The binder covered a largely beta-stranded surface of a CobE/GbiG C-terminal domain-containing protein from Bacillales. This surface took in the target's N-terminal strand, a nearby strand lined with both hydrophobic and charged side chains, and the loop at its C-terminus. All structures and binding effects described here were computed, and none was measured in a laboratory.

The target sequence was: MYITDRLLSEEEKKQWLSNGVLYRPKTIILGIGCNRGTSEEEVEQVIRETLDELSLSFLSVRGIATIDLKKDEEALVSLTQKYGWTFQYYSPEQLNRVPIAHPSETVFKYTGAYGVSEPAAKLAAGTDSLLLTKKKDGNVTISVARVGDAS

The starting design, a 72-residue minibinder, was: QKYKNEPGVIELGGPPIKSLKEFKKIMKELLKKYGIPISKRFSFSEAYLKISKKTPKEKLLEVAEELDKRLQ

Each mutant was made from the working design, the best so far, and compared with it.

The first swap was K to L at position 50, a binder strand residue that only grazed target M1 and W16. It was predicted to be harmless and was not kept. The leucine packed against W16, but that hydrophobic contact brought no clear gain.

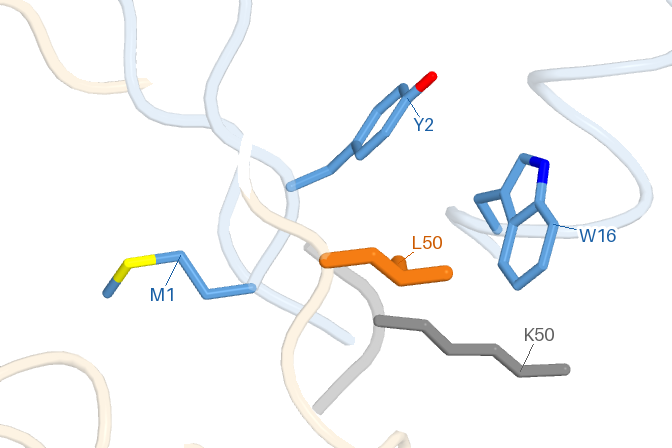
K to L at position 50 near target M1, Y2 and W16, with the old binder overlaid on the new pose, the old side chain gray, the new one orange and target residues blue. Throughout, dashed lines are the polar contacts of just the one model drawn; the discussion ignores those that don't recur across predictions.

Next came K to Y at position 21, in the binder's first helix, where the lysine brushed target D149 and S151. The ranking hardly moved, so lysine stayed. A backbone hydrogen bond to D149 appeared while binder Y3 lost its contacts, and these changes may have offset each other.

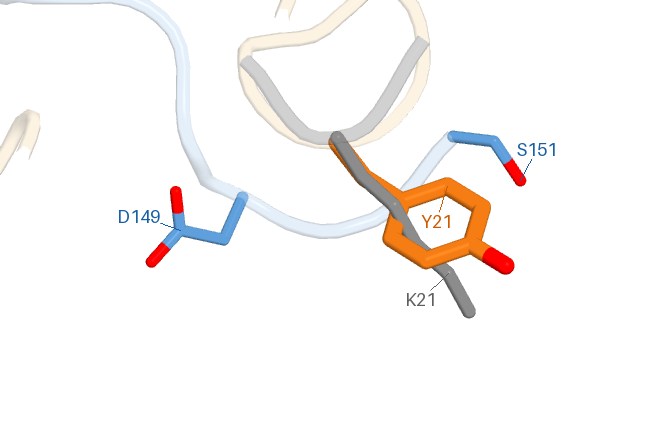
K to Y at position 21, beside target D149 and S151.

One mutant combined L to Q at position 20 with K to L at position 50. Binder L20 had rested against target V147 and D149, and K50 had grazed M1 and W16. The pair ranked higher and became the working design. Q20 packed on target V147 and G148 and hydrogen-bonded to the backbone of both, while L50 only skimmed M1 and binder Y3 lost its contacts. Since L50 alone had been neutral, the glutamine probably supplied the gain, its amide suiting a loop with exposed backbone.

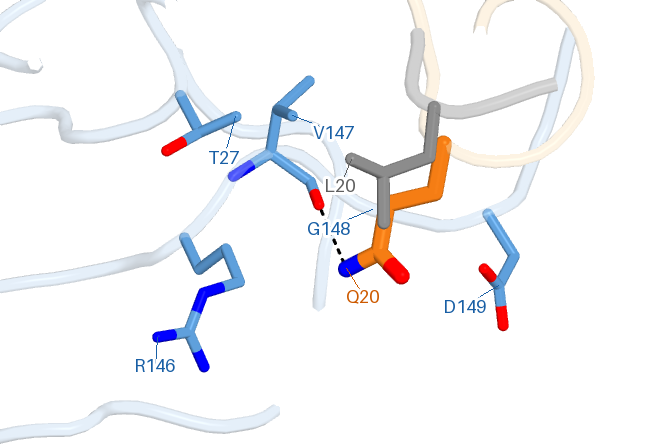
L to Q at position 20, with target T27 and R146 through D149.

K to P at position 21 was then paired with D to M at position 68. The lysine lay lightly against target D149, and the aspartate, in the binder's second helix, hydrogen-bonded to target Y23. This was predicted to be harmful. Both new residues packed on those same partners, but the bond to Y23 vanished, as did binder Q20's backbone bond to G148. Either loss could have mattered.

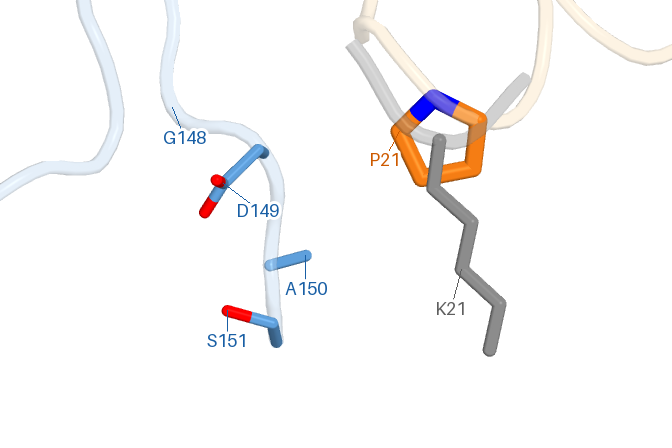
K to P at position 21, near target G148 through S151.

A to F at position 64 enlarged a second-helix residue that sat against target Y23. The mutant ranked lower. The ring reached target M1 as well, but binder K57 and L61 came away from target G20 and V21, suggesting that the bulk propped the helix off the surface.

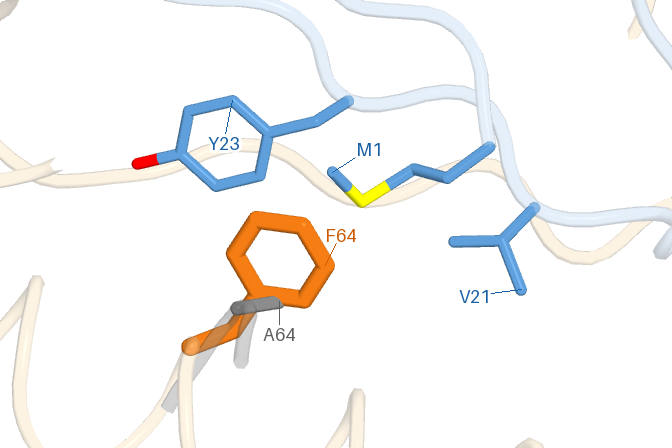
A to F at position 64, among target M1, V21 and Y23.

G to P at position 13 came with L to K at position 60. The glycine, in the binder's first strand, skimmed target Y23 and R24, and the leucine packed on target M1 and V21. The ranking fell steeply, and no reliable complex was predicted. Proline could have disrupted strand pairing, or lysine could have put a charge into a hydrophobic patch.

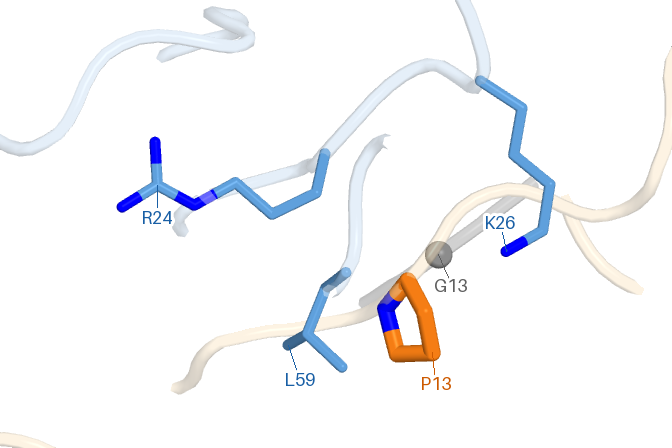
G to P at position 13, near target R24, K26 and L59.

Two binder loop swaps followed, F to H at position 44 and E to F at position 46. F44 then had no lasting target contact, and E46 just reached target R6. Together they were predicted to be harmless and were set aside. F46 settled on target P25 and T27, and H44 brushed R146. Binder I17 meanwhile traded P25 and K26 for T27 and V147, so contacts may simply have been redistributed.

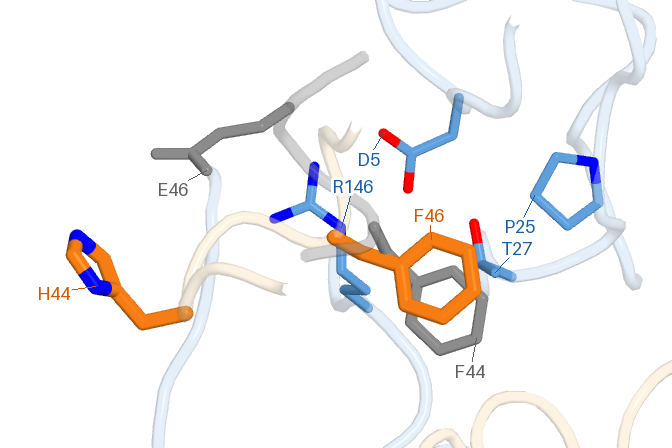
E to F at position 46 and F to H at position 44 near target D5, P25, T27 and R146, with the old binder overlaid on the new pose.

G to N at position 8 altered a binder loop residue whose backbone hydrogen-bonded to target G20. The mutant ranked level with the working design, which stood. The asparagine packed on target N19 in place of that bond, apparently an even exchange.

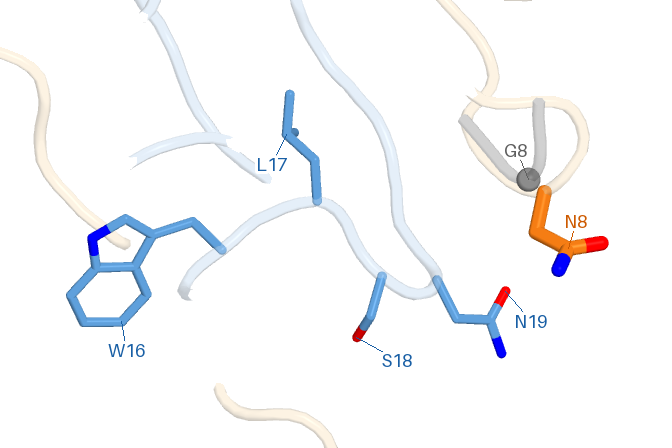
G to N at position 8, beside target W16 through N19.

At the end of the binder's second helix, L to Y at position 67 accompanied L to E at position 71. L67 had packed on target Y23, and L71 had just reached it. The prediction was that the pair was harmful. Y67 only grazed that ring and E71 made no stable contact, so the loss of hydrophobic cover probably cost the design.

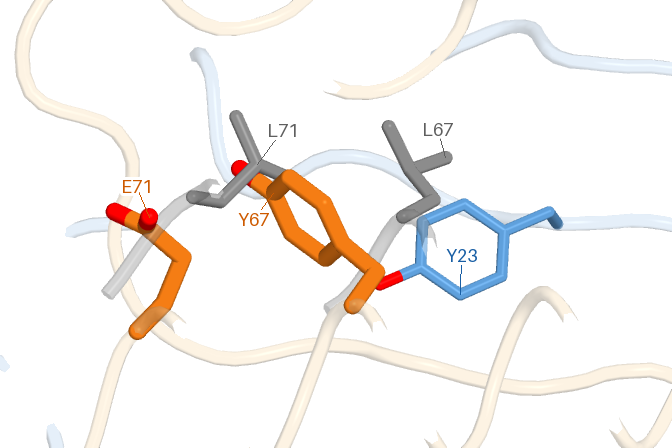
L to Y at position 67 and L to E at position 71, with target Y23.

Another mutant carried P to G at position 15, F to R at position 23, L to F at position 49 and L to F at position 61. Binder P15 had brushed target Y23 and K26, and F23 had packed on target I3, Y23 and P25. Binder L49 lay on target Y2, and L61 on V21. The mutant ranked far lower, with no dependable binding pose. Arginine among hydrophobic neighbors was a plausible cause, though no swap was tested alone.

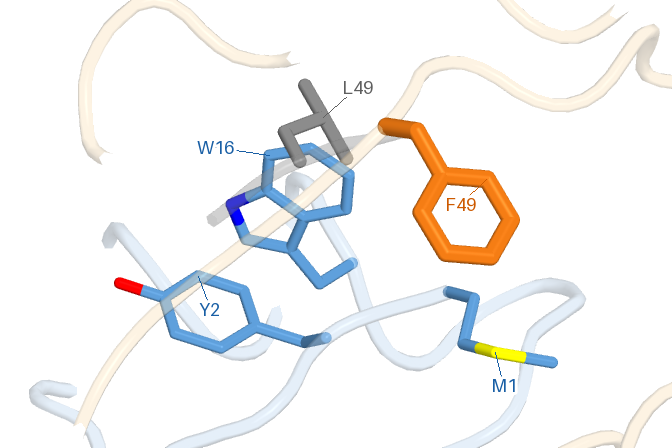
L to F at position 49, near target M1, Y2 and W16.

I to A at position 17 was tried with F to M at position 44. The isoleucine, in a binder loop, packed on target P25 and K26 and used its backbone to bond with K26 and R62, while F44 had no steady partner. These swaps were predicted to be harmful. A17 retained only the R62 bond, and M44 found no partner either. Alanine was probably too small to fill the site.

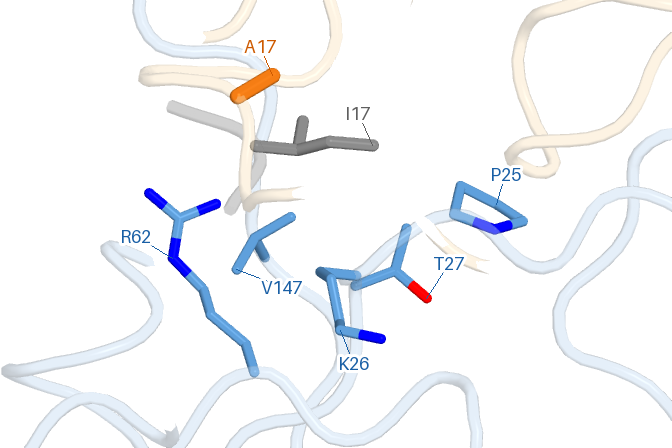
I to A at position 17, with target P25, K26, T27, R62 and V147.

G to I at position 13 added a side chain to the binder strand where glycine had skimmed target Y23 and R24. Predicted to be helpful, it entered the working design. The isoleucine packed on target L59, and binder G14 and P15 gained backbone bonds to target R24 and K26. Beta-branched residues favor strands, whereas proline interrupts them, so isoleucine likely steadied and extended the pairing.

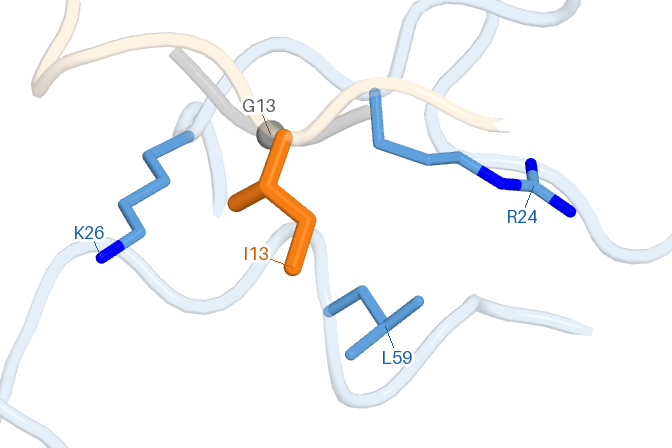
G to I at position 13, near target R24, K26 and L59.

R to K at position 41 was joined by D to N at position 68. Binder R41 had no stable target contact, and D68 hydrogen-bonded to target Y23. The ranking stayed about the same, and neither swap was kept. K41 remained unengaged, while N68 bonded to Y23 and packed against it. Unlike the earlier methionine, asparagine preserved the hydrogen bond, which hinted that polarity mattered more than charge.

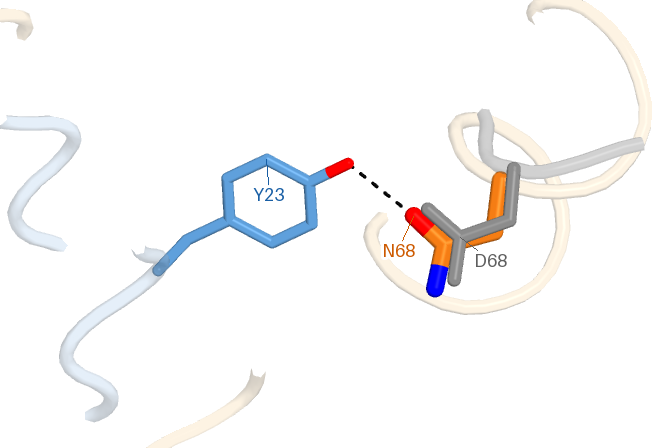
D to N at position 68, beside target Y23.

The next mutant had K to M at position 18, K to A at position 21, K to S at position 57 and L to M at position 71. Binder K18 had grazed target R62 and V147, and K21 had bonded through its backbone to D149. Binder K57 had packed on target N19 and V21, and L71 had brushed Y23. The set was predicted to be very harmful. The binder shifted, and none of the new residues held a contact. Several modest anchors may have given way together, but the blame could not be divided.

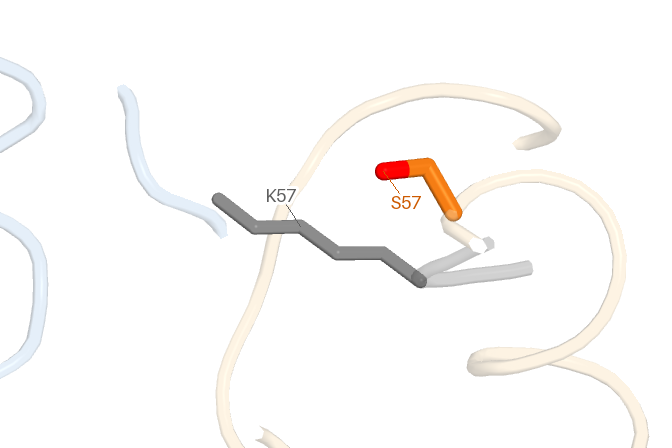
K to S at position 57, with the old binder overlaid on the new pose and no target residue near enough to draw.

Another set comprised L to R at position 12, I to V at position 17, A to P at position 47 and L to Q at position 60. Binder L12 had packed on target V21 and Y23, with backbone bonds to L22 and R24. Binder I17 had lain on target P25, K26, T27 and V147, A47 had grazed I3, T4 and R6, and L60 had packed on M1 and V21. This mutant ranked higher and became the working design.

R12 kept the strand bonds and the Y23 contact, and V17 kept all of isoleucine's contacts. P47 packed on target Y2 and L8. Q60 still lay on M1 and V21 but also hydrogen-bonded to their backbones, a role that its neutral amide may have suited better than the earlier lysine. No single swap could be given the credit.

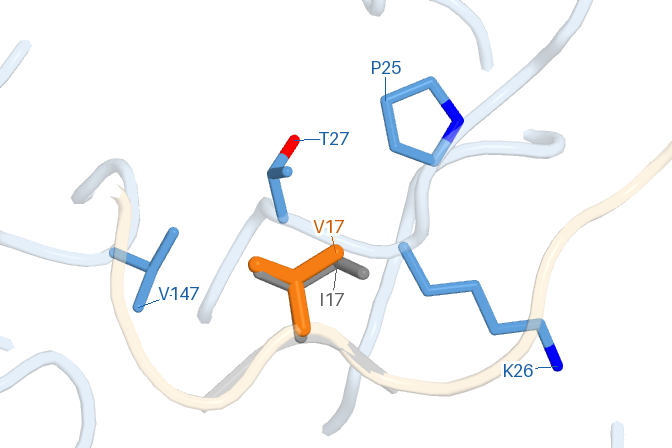
I to V at position 17, with target P25, K26, T27 and V147.

P to I at position 16 replaced a binder loop residue that packed on target R62. It ranked lower. Isoleucine also reached target T86, but binder I13 left K26 and binder K57 lost a hydrogen bond to N19. Proline's rigidity may have helped to position the loop.

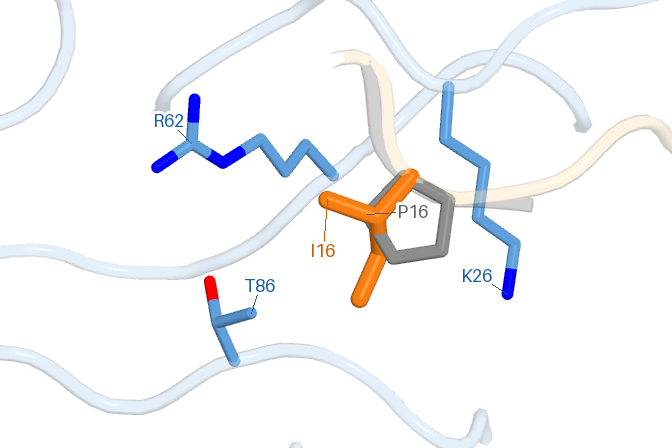
P to I at position 16, near target K26, R62 and T86.

A to L at position 64 changed the helix residue now resting on target M1 and Y23. The predicted harm was large. Leucine touched the same partners, but binder K57 left target G20 and binder Q60 lost its bond to the V21 backbone. As with phenylalanine, crowding was the likely cause, although the contacts did not explain the size of the drop.

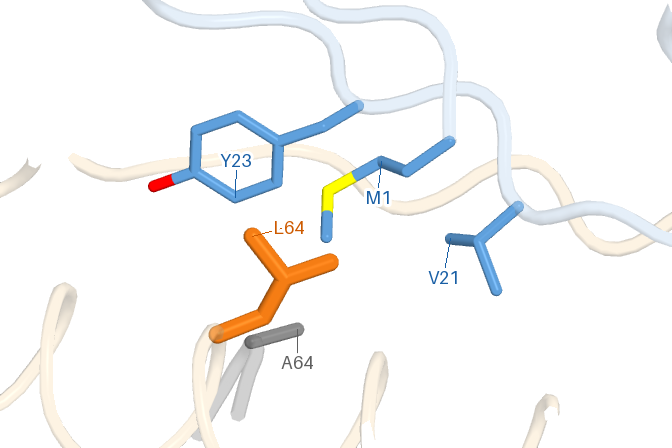
A to L at position 64, among target M1, V21 and Y23.

The best design overall carried R12, I13, V17, Q20, P47, L50 and Q60. It ranked far above the start, with a confidently predicted interface.

Its sequence was: QKYKNEPGVIERIGPPVKSQKEFKKIMKELLKKYGIPISKRFSFSEPYLLISKKTPKEKQLEVAEELDKRLQ

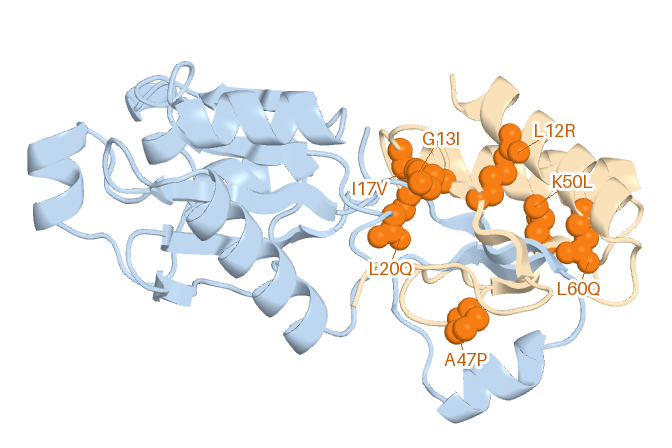
The final complex, with the target pale blue, the binder pale orange and side chains that differ from the start as orange spheres.

The predictions favored a binder whose positions 10 to 14 paired as a strand with target G20 to R24, with isoleucine at 13 reaching L59 and a salt bridge from binder E11 to R24. A second strand, at binder positions 48 to 51, paired with target M1 to I3. Between them, the predictions favored proline at binder position 16, a branched hydrophobic residue at 17, and glutamine at 20 to meet the backbone of the target's C-terminal loop. Around target M1, I3, V21 and Y23, the best design had hydrophobic residues at binder positions 23, 61 and 67, glutamine at 60, a small alanine at 64 and a hydrogen-bonding side chain at 68.

The clearest things to avoid were bulk at binder position 64 and isoleucine in place of proline at 16. Proline at 13, alanine at 17, positive charge at 23 or 60, and removal of the lysines at 18, 21 and 57 together were also suspect, though each was tested only alongside other swaps.